The target was a VOC domain-containing protein, or possibly one domain of it. Its binding site comprised strands and neighbouring loops, against which a 67-residue minibinder laid two helices. All structures and binding effects reported here were predicted by computation, and none was measured experimentally.

Target sequence: MPELQRFHLAMPVHDLAAARAFYGELLGCPEGRSADHWVDFDLFGHQFVAHLDTNHPGPAGLTNEVDGDAVPVPHFGVLLTPDAWAELAERLTAAGTSFVIEPHTRFVGEVGEQSTMFLHDPSGNALEFKAFADDAQVFAH

Starting binder sequence: SREEYIRFFLLQAQFFYQSALRYEQKYLENKDDEGDPDTVEIYKEAAEDFYESARKALANVEALLAS

Co-folded model of the target and the binder:
Amino acid sequence: MPELQRFHLAMPVHDLAAARAFYGELLGCPEGRSADHWVDFDLFGHQFVAHLDTNHPGPAGLTNEVDGDAVPVPHFGVLLTPDAWAELAERLTAAGTSFVIEPHTRFVGEVGEQSTMFLHDPSGNALEFKAFADDAQVFAH
Amino acid sequence: SREEYIRFFLLQAQFFYQSALRYEQKYLENKDDEGDPDTVEIYKEAAEDFYESARKALANVEALLAS
Repeated sequence: MPELQRFHLAMPVHDLAAARAFYGELLGCPEGRSADHWVDFDLFGHQFVAHLDTNHPGPAGLTNEVDGDAVPVPHFGVLLTPDAWAELAERLTAAGTSFVIEPHTRFVGEVGEQSTMFLHDPSGNALEFKAFADDAQVFAH
Repeated sequence: SREEYIRFFLLQAQFFYQSALRYEQKYLENKDDEGDPDTVEIYKEAAEDFYESARKALANVEALLAS
């Protein structure tokens, strides 16, 4: 595998405490620096900054903006090792998470085995977590 | 496989680019009407980060194709 680049996102959120509970506690992402209006997270090696947006319409308002046709819901995907994906899927399921696409694995035991799950954060941002069985180390540390 | 990773990063670039356009539009719609200009600048920052992250996803595709 060639050396692959990680993303950096500044994501508007409706509530920083909700973002901390989701990204920090539920997903287990370490915090970096923070201020009154933003928090850095290490999102499985990616740089993710939750910025408080005082004009945010909330999760229902954001859903209206992206819902209502046959096109895919806008989202960002996080690529995980198979083991990290399975551990996260277990945590989210045990927490009673409401998935857009429930955790599942296709082509089990075959070439092309892949796992995916899809959910919303508390502000309505859409996240996909995906793993491919044939490479457990996608990013250089 | 390499083709699976290429497909993943192409789709990621598409979603990041679409998100960048959405936040750029939110910025343009709100830049003159906000009582708090720092809050409106958050949409601009989000758009810029999504654009840059889309470019990184495409760079990953190029790296995989060259490998």

Initially, the binder's first helix set aromatic side chains against target residues including F7, L9, F76, L79 and F132, while its second ran along the target's N-terminal segment. Each candidate was made from the best design so far, called the template, and compared with it. Substitutions always refer to the binder.

The first candidate, D49M with F50H, was flagged for a predicted affinity gain. Binder D49 had hydrogen-bonded to the backbone of target A10, and F50 had packed against target L9 and M11. Now H50 supplied the bond to A10 while still touching L9, and M49 lay against target H8, A10 and V49. The pair plausibly kept the backbone bond while replacing a carboxylate with nonpolar surface. Both substitutions were carried forward.

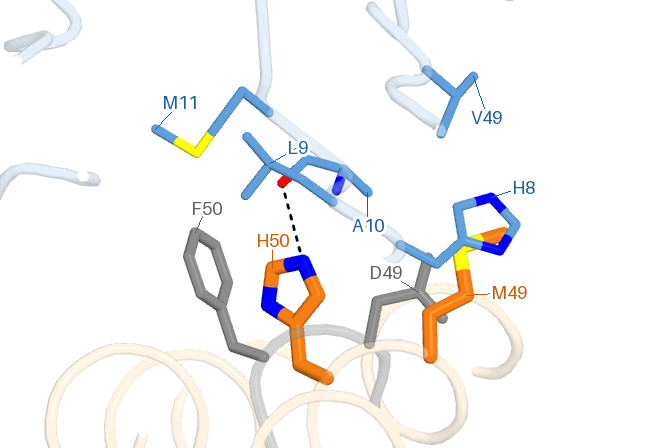
D49M and F50H beside target H8, L9, A10, M11 and V49, with old side chains in gray, new ones in orange and target residues in blue. Here and below, any dashes link polar atoms that lie close in one sampled model; a bond that most other predictions lack is treated as absent in the text.

Once S1T, Y23A and I42V were introduced, the modelled interaction weakened sharply. Binder Y23, in the first helix, had hydrogen-bonded to target H51 and the A10 backbone, whereas alanine made no steady contact. V42 still touched target H51, and T1 added packing against target V111. Loss of the tyrosine was the likeliest cause, although it was not tested alone.

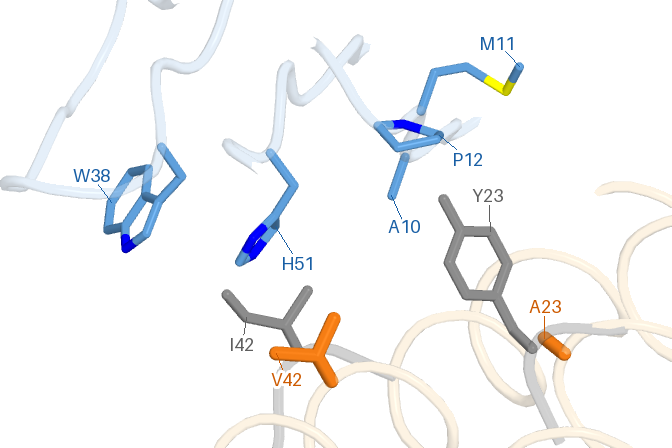
Y23A and I42V with target A10, P12 and H51.

For the F15I and D36Y variant, binding was expected to match the template's. Isoleucine in the first helix kept contact with target H75 and F76 but lost L9, and neither residue at loop position 36 engaged the target steadily. The template was retained.

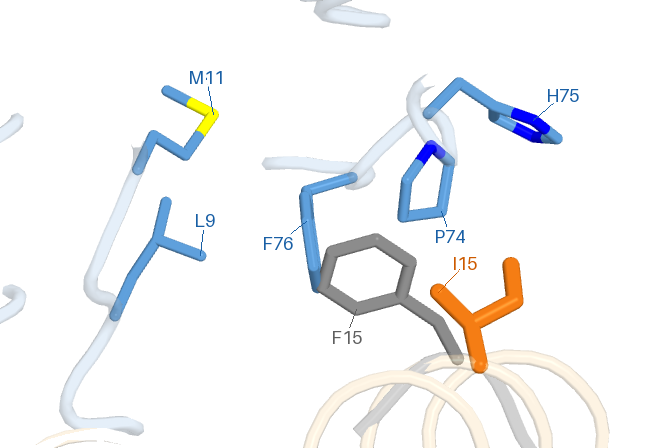
F15I with target L9, H75 and F76.

With E4Q, F9Y and K56I, the binder was predicted to grip the target better. Binder E4 had sat near the like-charged target D134; glutamine removed that charge and hydrogen-bonded to the backbone of target G112 in place of Q114. Y9 and I56, on different helices, both gained contact with target F7. Reduced repulsion and fuller packing around that ring could each have contributed, and all three substitutions entered the template.

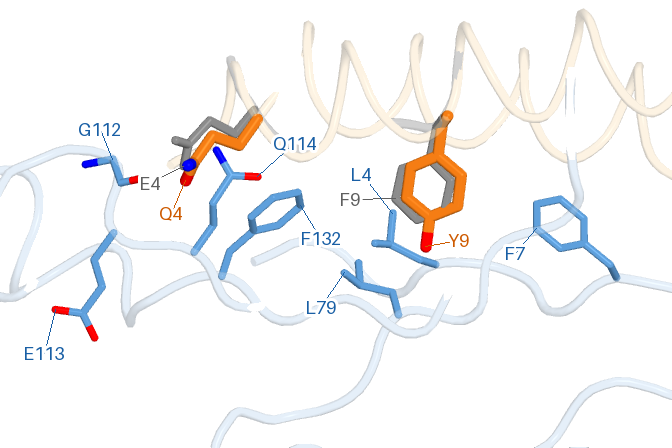
E4Q and F9Y with target L4, F7, G112, Q114 and F132.

Y9L with Y23T was flagged for a predicted loss of affinity. Binder Y9 had packed against target L4 and F7, but leucine only grazed L4. Threonine at position 23 lost both the packing and the hydrogen bond with target H51. Both replacements appeared too short to reach the tyrosines' partners.

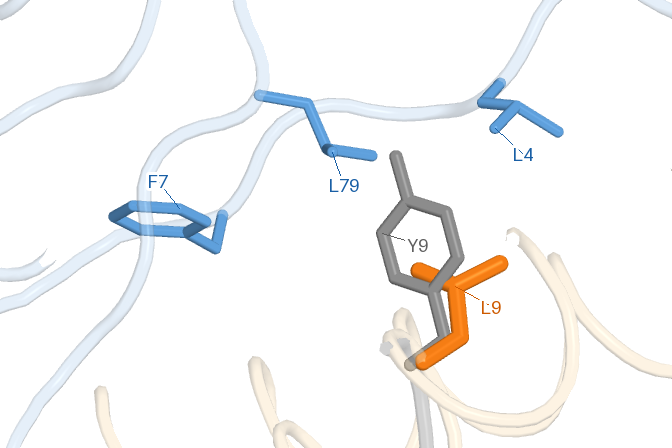
Y9L with target L4, F7 and L79.

After F15L and S53D were introduced, the computed interaction was far weaker, and the binder could not be placed reliably. In the template, F15 had rested on target P74, H75 and F76, while S53 of the second helix touched target F7 and hydrogen-bonded to the H8 backbone. A charge in that close-fitting position may have been costly, but without a dependable structure this remained conjecture.

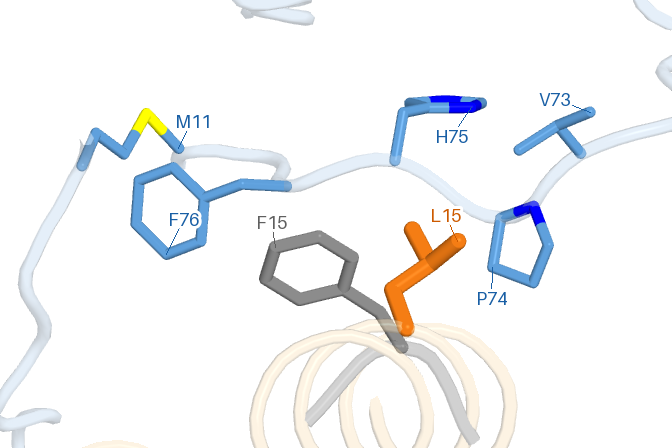
F15L, laid onto the template's pose, with target P74, H75 and F76.

The variant carrying Y5F, F8Y and Y23R was expected to bind far more weakly than the template. In the first helix, F5 kept the tyrosine's packing partners, Y8 formed hydrogen bonds to the backbone of target G77 and L79, and R23 exchanged target H51 for the A10 backbone. The binder also shifted, and its Q12 lost backbone bonds to target H75 and G77. The new bonds may therefore have come at the expense of the overall fit.

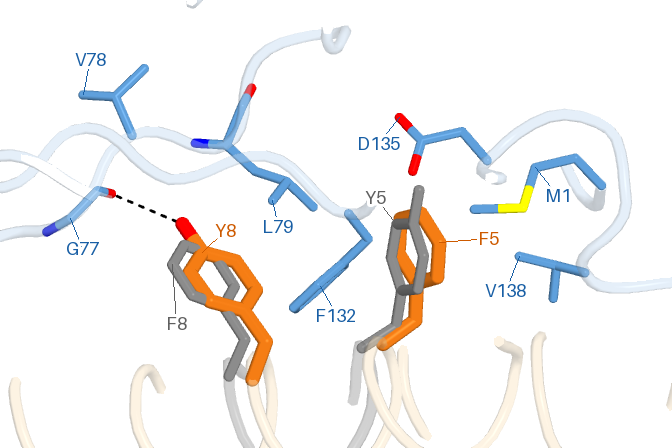
Y5F and F8Y with target M1, G77, L79, F132 and V138.

With F15Y, F16I and I56Y, the predicted grip was much poorer. Binder F16 had spanned target F7, L9 and F76, whereas isoleucine reached only L9. Y15 retained only target H75, and Y56 kept target Q5 but lost F7. Together, the substitutions thinned the packing on target F7 and F76, which probably accounted for the decline.

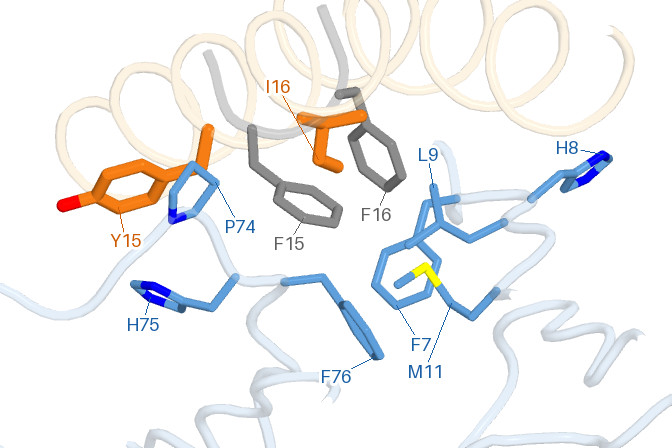
F16I and F15Y with target F7, L9, P74, H75 and F76.

Q4H, M49L and I56T together were flagged as probably neutral for affinity. Histidine at position 4 stayed against target F132 but lost the bond to G112. L49 and T56 preserved their predecessors' contacts, with target H8 and L9 and with target Q5 and F7, respectively. These positions seemed tolerant of modest change, and the template stood.

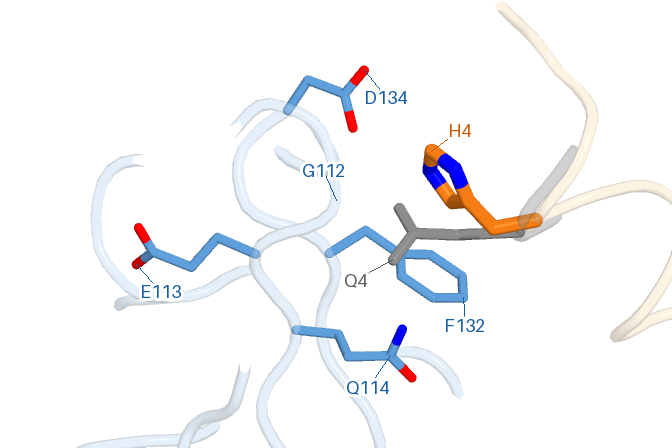
Q4H with target G112 and F132.

Once I56W and N60M were placed in the second helix, the modelled interaction weakened greatly. Tryptophan extended the contacts of position 56 to target R6 and H8, but methionine forfeited the hydrogen bond from binder N60 to the target Q5 backbone and scarcely reached L4. Several first-helix contacts also disappeared. The bulky ring may have disturbed the seating of the helices, though its effect could not be separated from the lost bond.

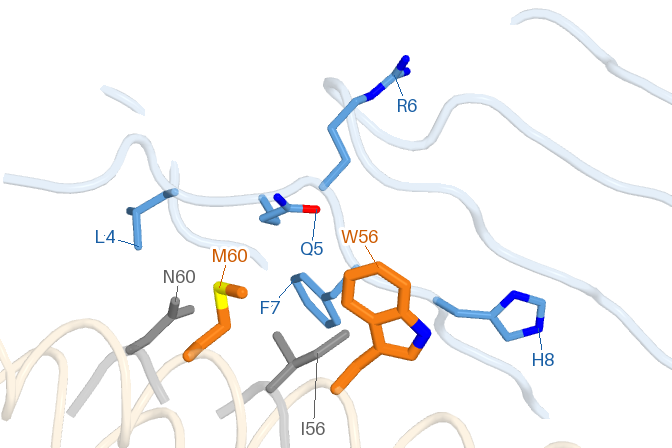
I56W and N60M with target L4, Q5, R6, F7 and H8.

For A57V with A63I, weaker binding than the template's was expected. Both enlarged side chains of the second helix kept their partners, target F7 and P2 respectively, and I63 added target L4. However, binder Y9 and Q12 lost contact with F7, suggesting that the extra bulk displaced existing packing.

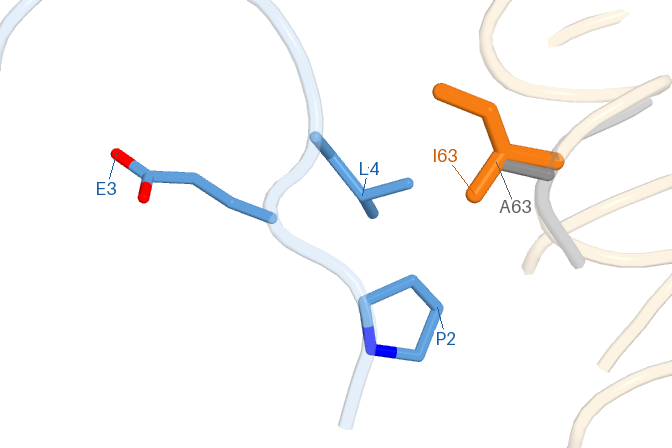
A63I with target P2, E3 and L4.

With R2K and F16Y, the binder was predicted to hold the target less well. Position 2 made no steady contact before or after. Y16 remained against target F7 and L9 but lost F76, consistent with a hydroxyl being poorly accommodated in this nonpolar patch.

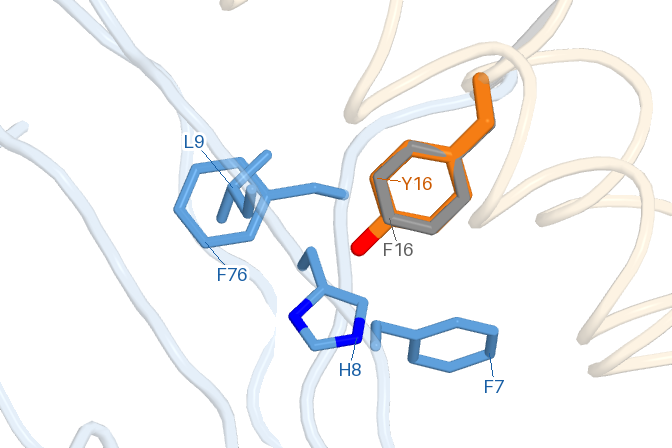
F16Y with target F7, L9 and F76.

H50D with S53I was flagged for a large predicted affinity loss, and no trustworthy binding arrangement emerged. Binder H50 and S53 had hydrogen-bonded to the backbone of target A10 and H8, respectively. Isoleucine has no side-chain group for such a bond, and aspartate is shorter than histidine and charged, so the second helix may have lost its anchorage on this strand.

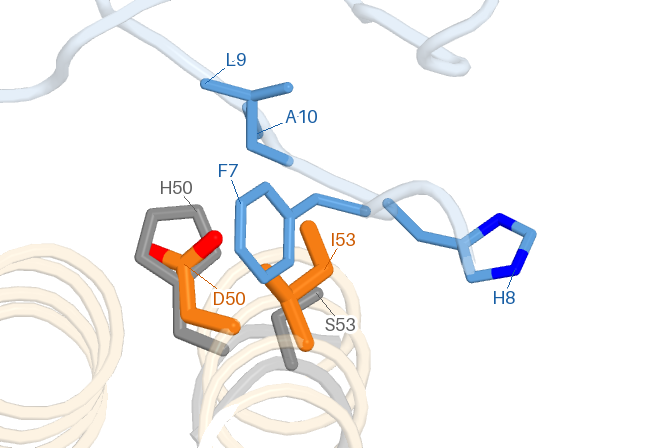
S53I and H50D, laid onto the template's pose, with target F7, H8, L9 and A10.

When F8Y, F16Q and S53A were introduced, the computed interaction weakened markedly. Y8 gained backbone hydrogen bonds to target G77 and V78. However, Q16 traded its packing on target F7, L9 and F76 for a bond to the H75 backbone, and A53 lost the bond to target H8. The added polar contacts apparently did not compensate. Larger, charged and smaller replacements for binder S53 had now all accompanied steep declines.

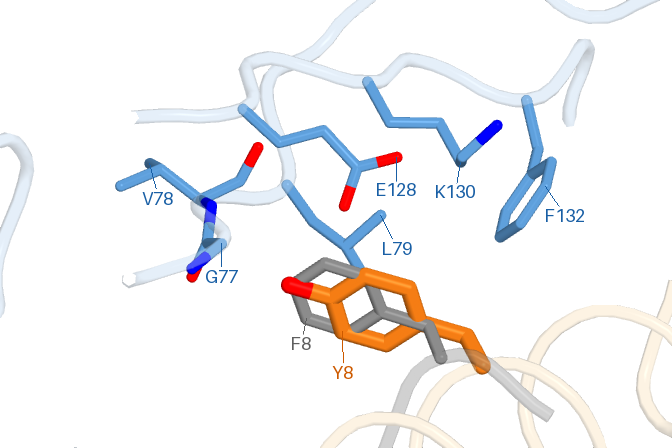
F8Y with target G77, V78, L79, K130 and F132.

The F8Q, F15I and Q18K variant was expected to bind less tightly than the template. In the first helix, Q8 hydrogen-bonded to target K130 but lost contact with G77, I15 retained only target H75, and K18 gave up target P74. Because F15I had been tolerated in an earlier template, the decline may have reflected the combined loss of packing.

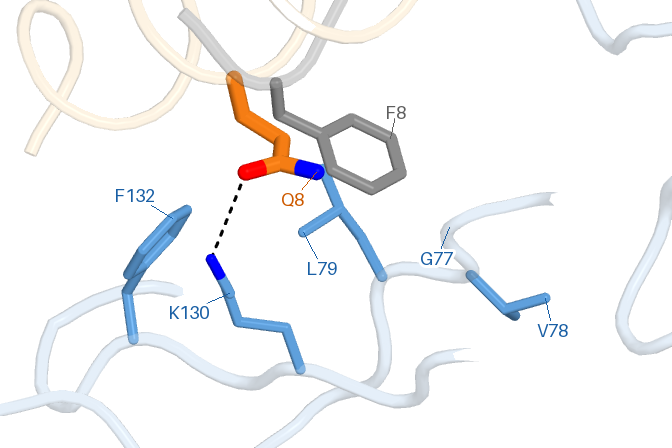
F8Q with target G77, L79, K130 and F132.

With F8H and Q12M, the predicted grip improved. Histidine preserved the phenylalanine's packing on target G77, L79 and F132 and added a hydrogen bond to K130, combining a flat ring with a polar group. One helical turn away, M12 gave up the glutamine's bonds to the target H75 and G77 backbone but packed against F7, F76 and G77. Those bonds thus appeared dispensable when nonpolar packing replaced them. Both substitutions were retained, with their separate contributions unresolved.

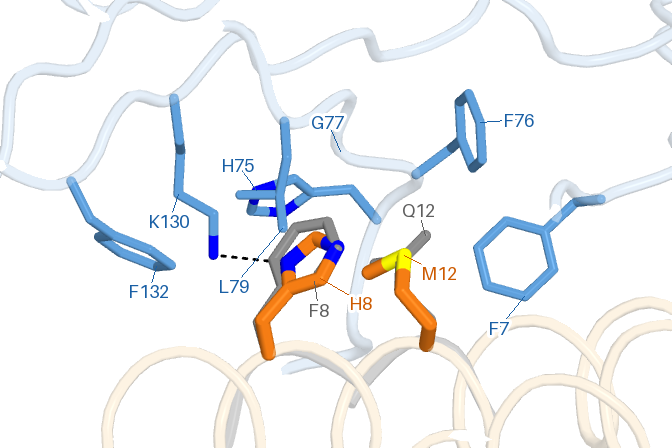
F8H and Q12M with target F7, H75, F76, G77, L79, K130 and F132.

That candidate was the best design overall, carrying E4Q, F8H, F9Y, Q12M, D49M, F50H and K56I. Its interface was modelled with confidence, and it was predicted to bind far better than the starting design.

Final binder sequence: SREQYIRHYLLMAQFFYQSALRYEQKYLENKDDEGDPDTVEIYKEAAEMHYESARIALANVEALLAS

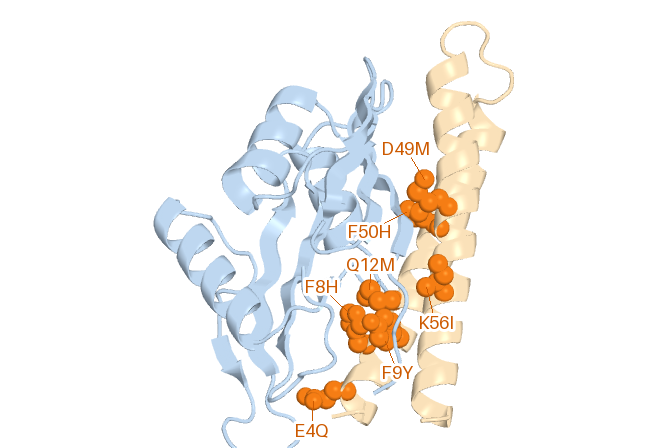
The final complex, with the target in pale blue, the binder in pale orange and side chains that differ from the start as orange spheres.

Although every substitution was tested in combination, the predictions favored nonpolar coverage of target F7, L9 and F76, supplied by binder Y9, M12 and F16, with F15 alongside and a compact I56 and A57 on the second helix. Near target L79, K130 and F132, they favored an aromatic residue at binder position 5, histidine at 8 and an uncharged residue at 4. Along the target's N-terminal segment, they favored methionine or leucine at binder position 49, with H50, S53 and N60 hydrogen-bonding to the backbone of target A10, H8 and Q5. Binder Y23 was preferred for reaching target H51.

The predictions argued against tyrosine at binder position 8, large rings at 56, added bulk at 57 and 63 together, and each replacement tried for F16, Y23 or S53. Overall, they favored close nonpolar packing flanked by uncharged hydrogen-bonding side chains, and disfavored new contacts that came at the cost of that fit.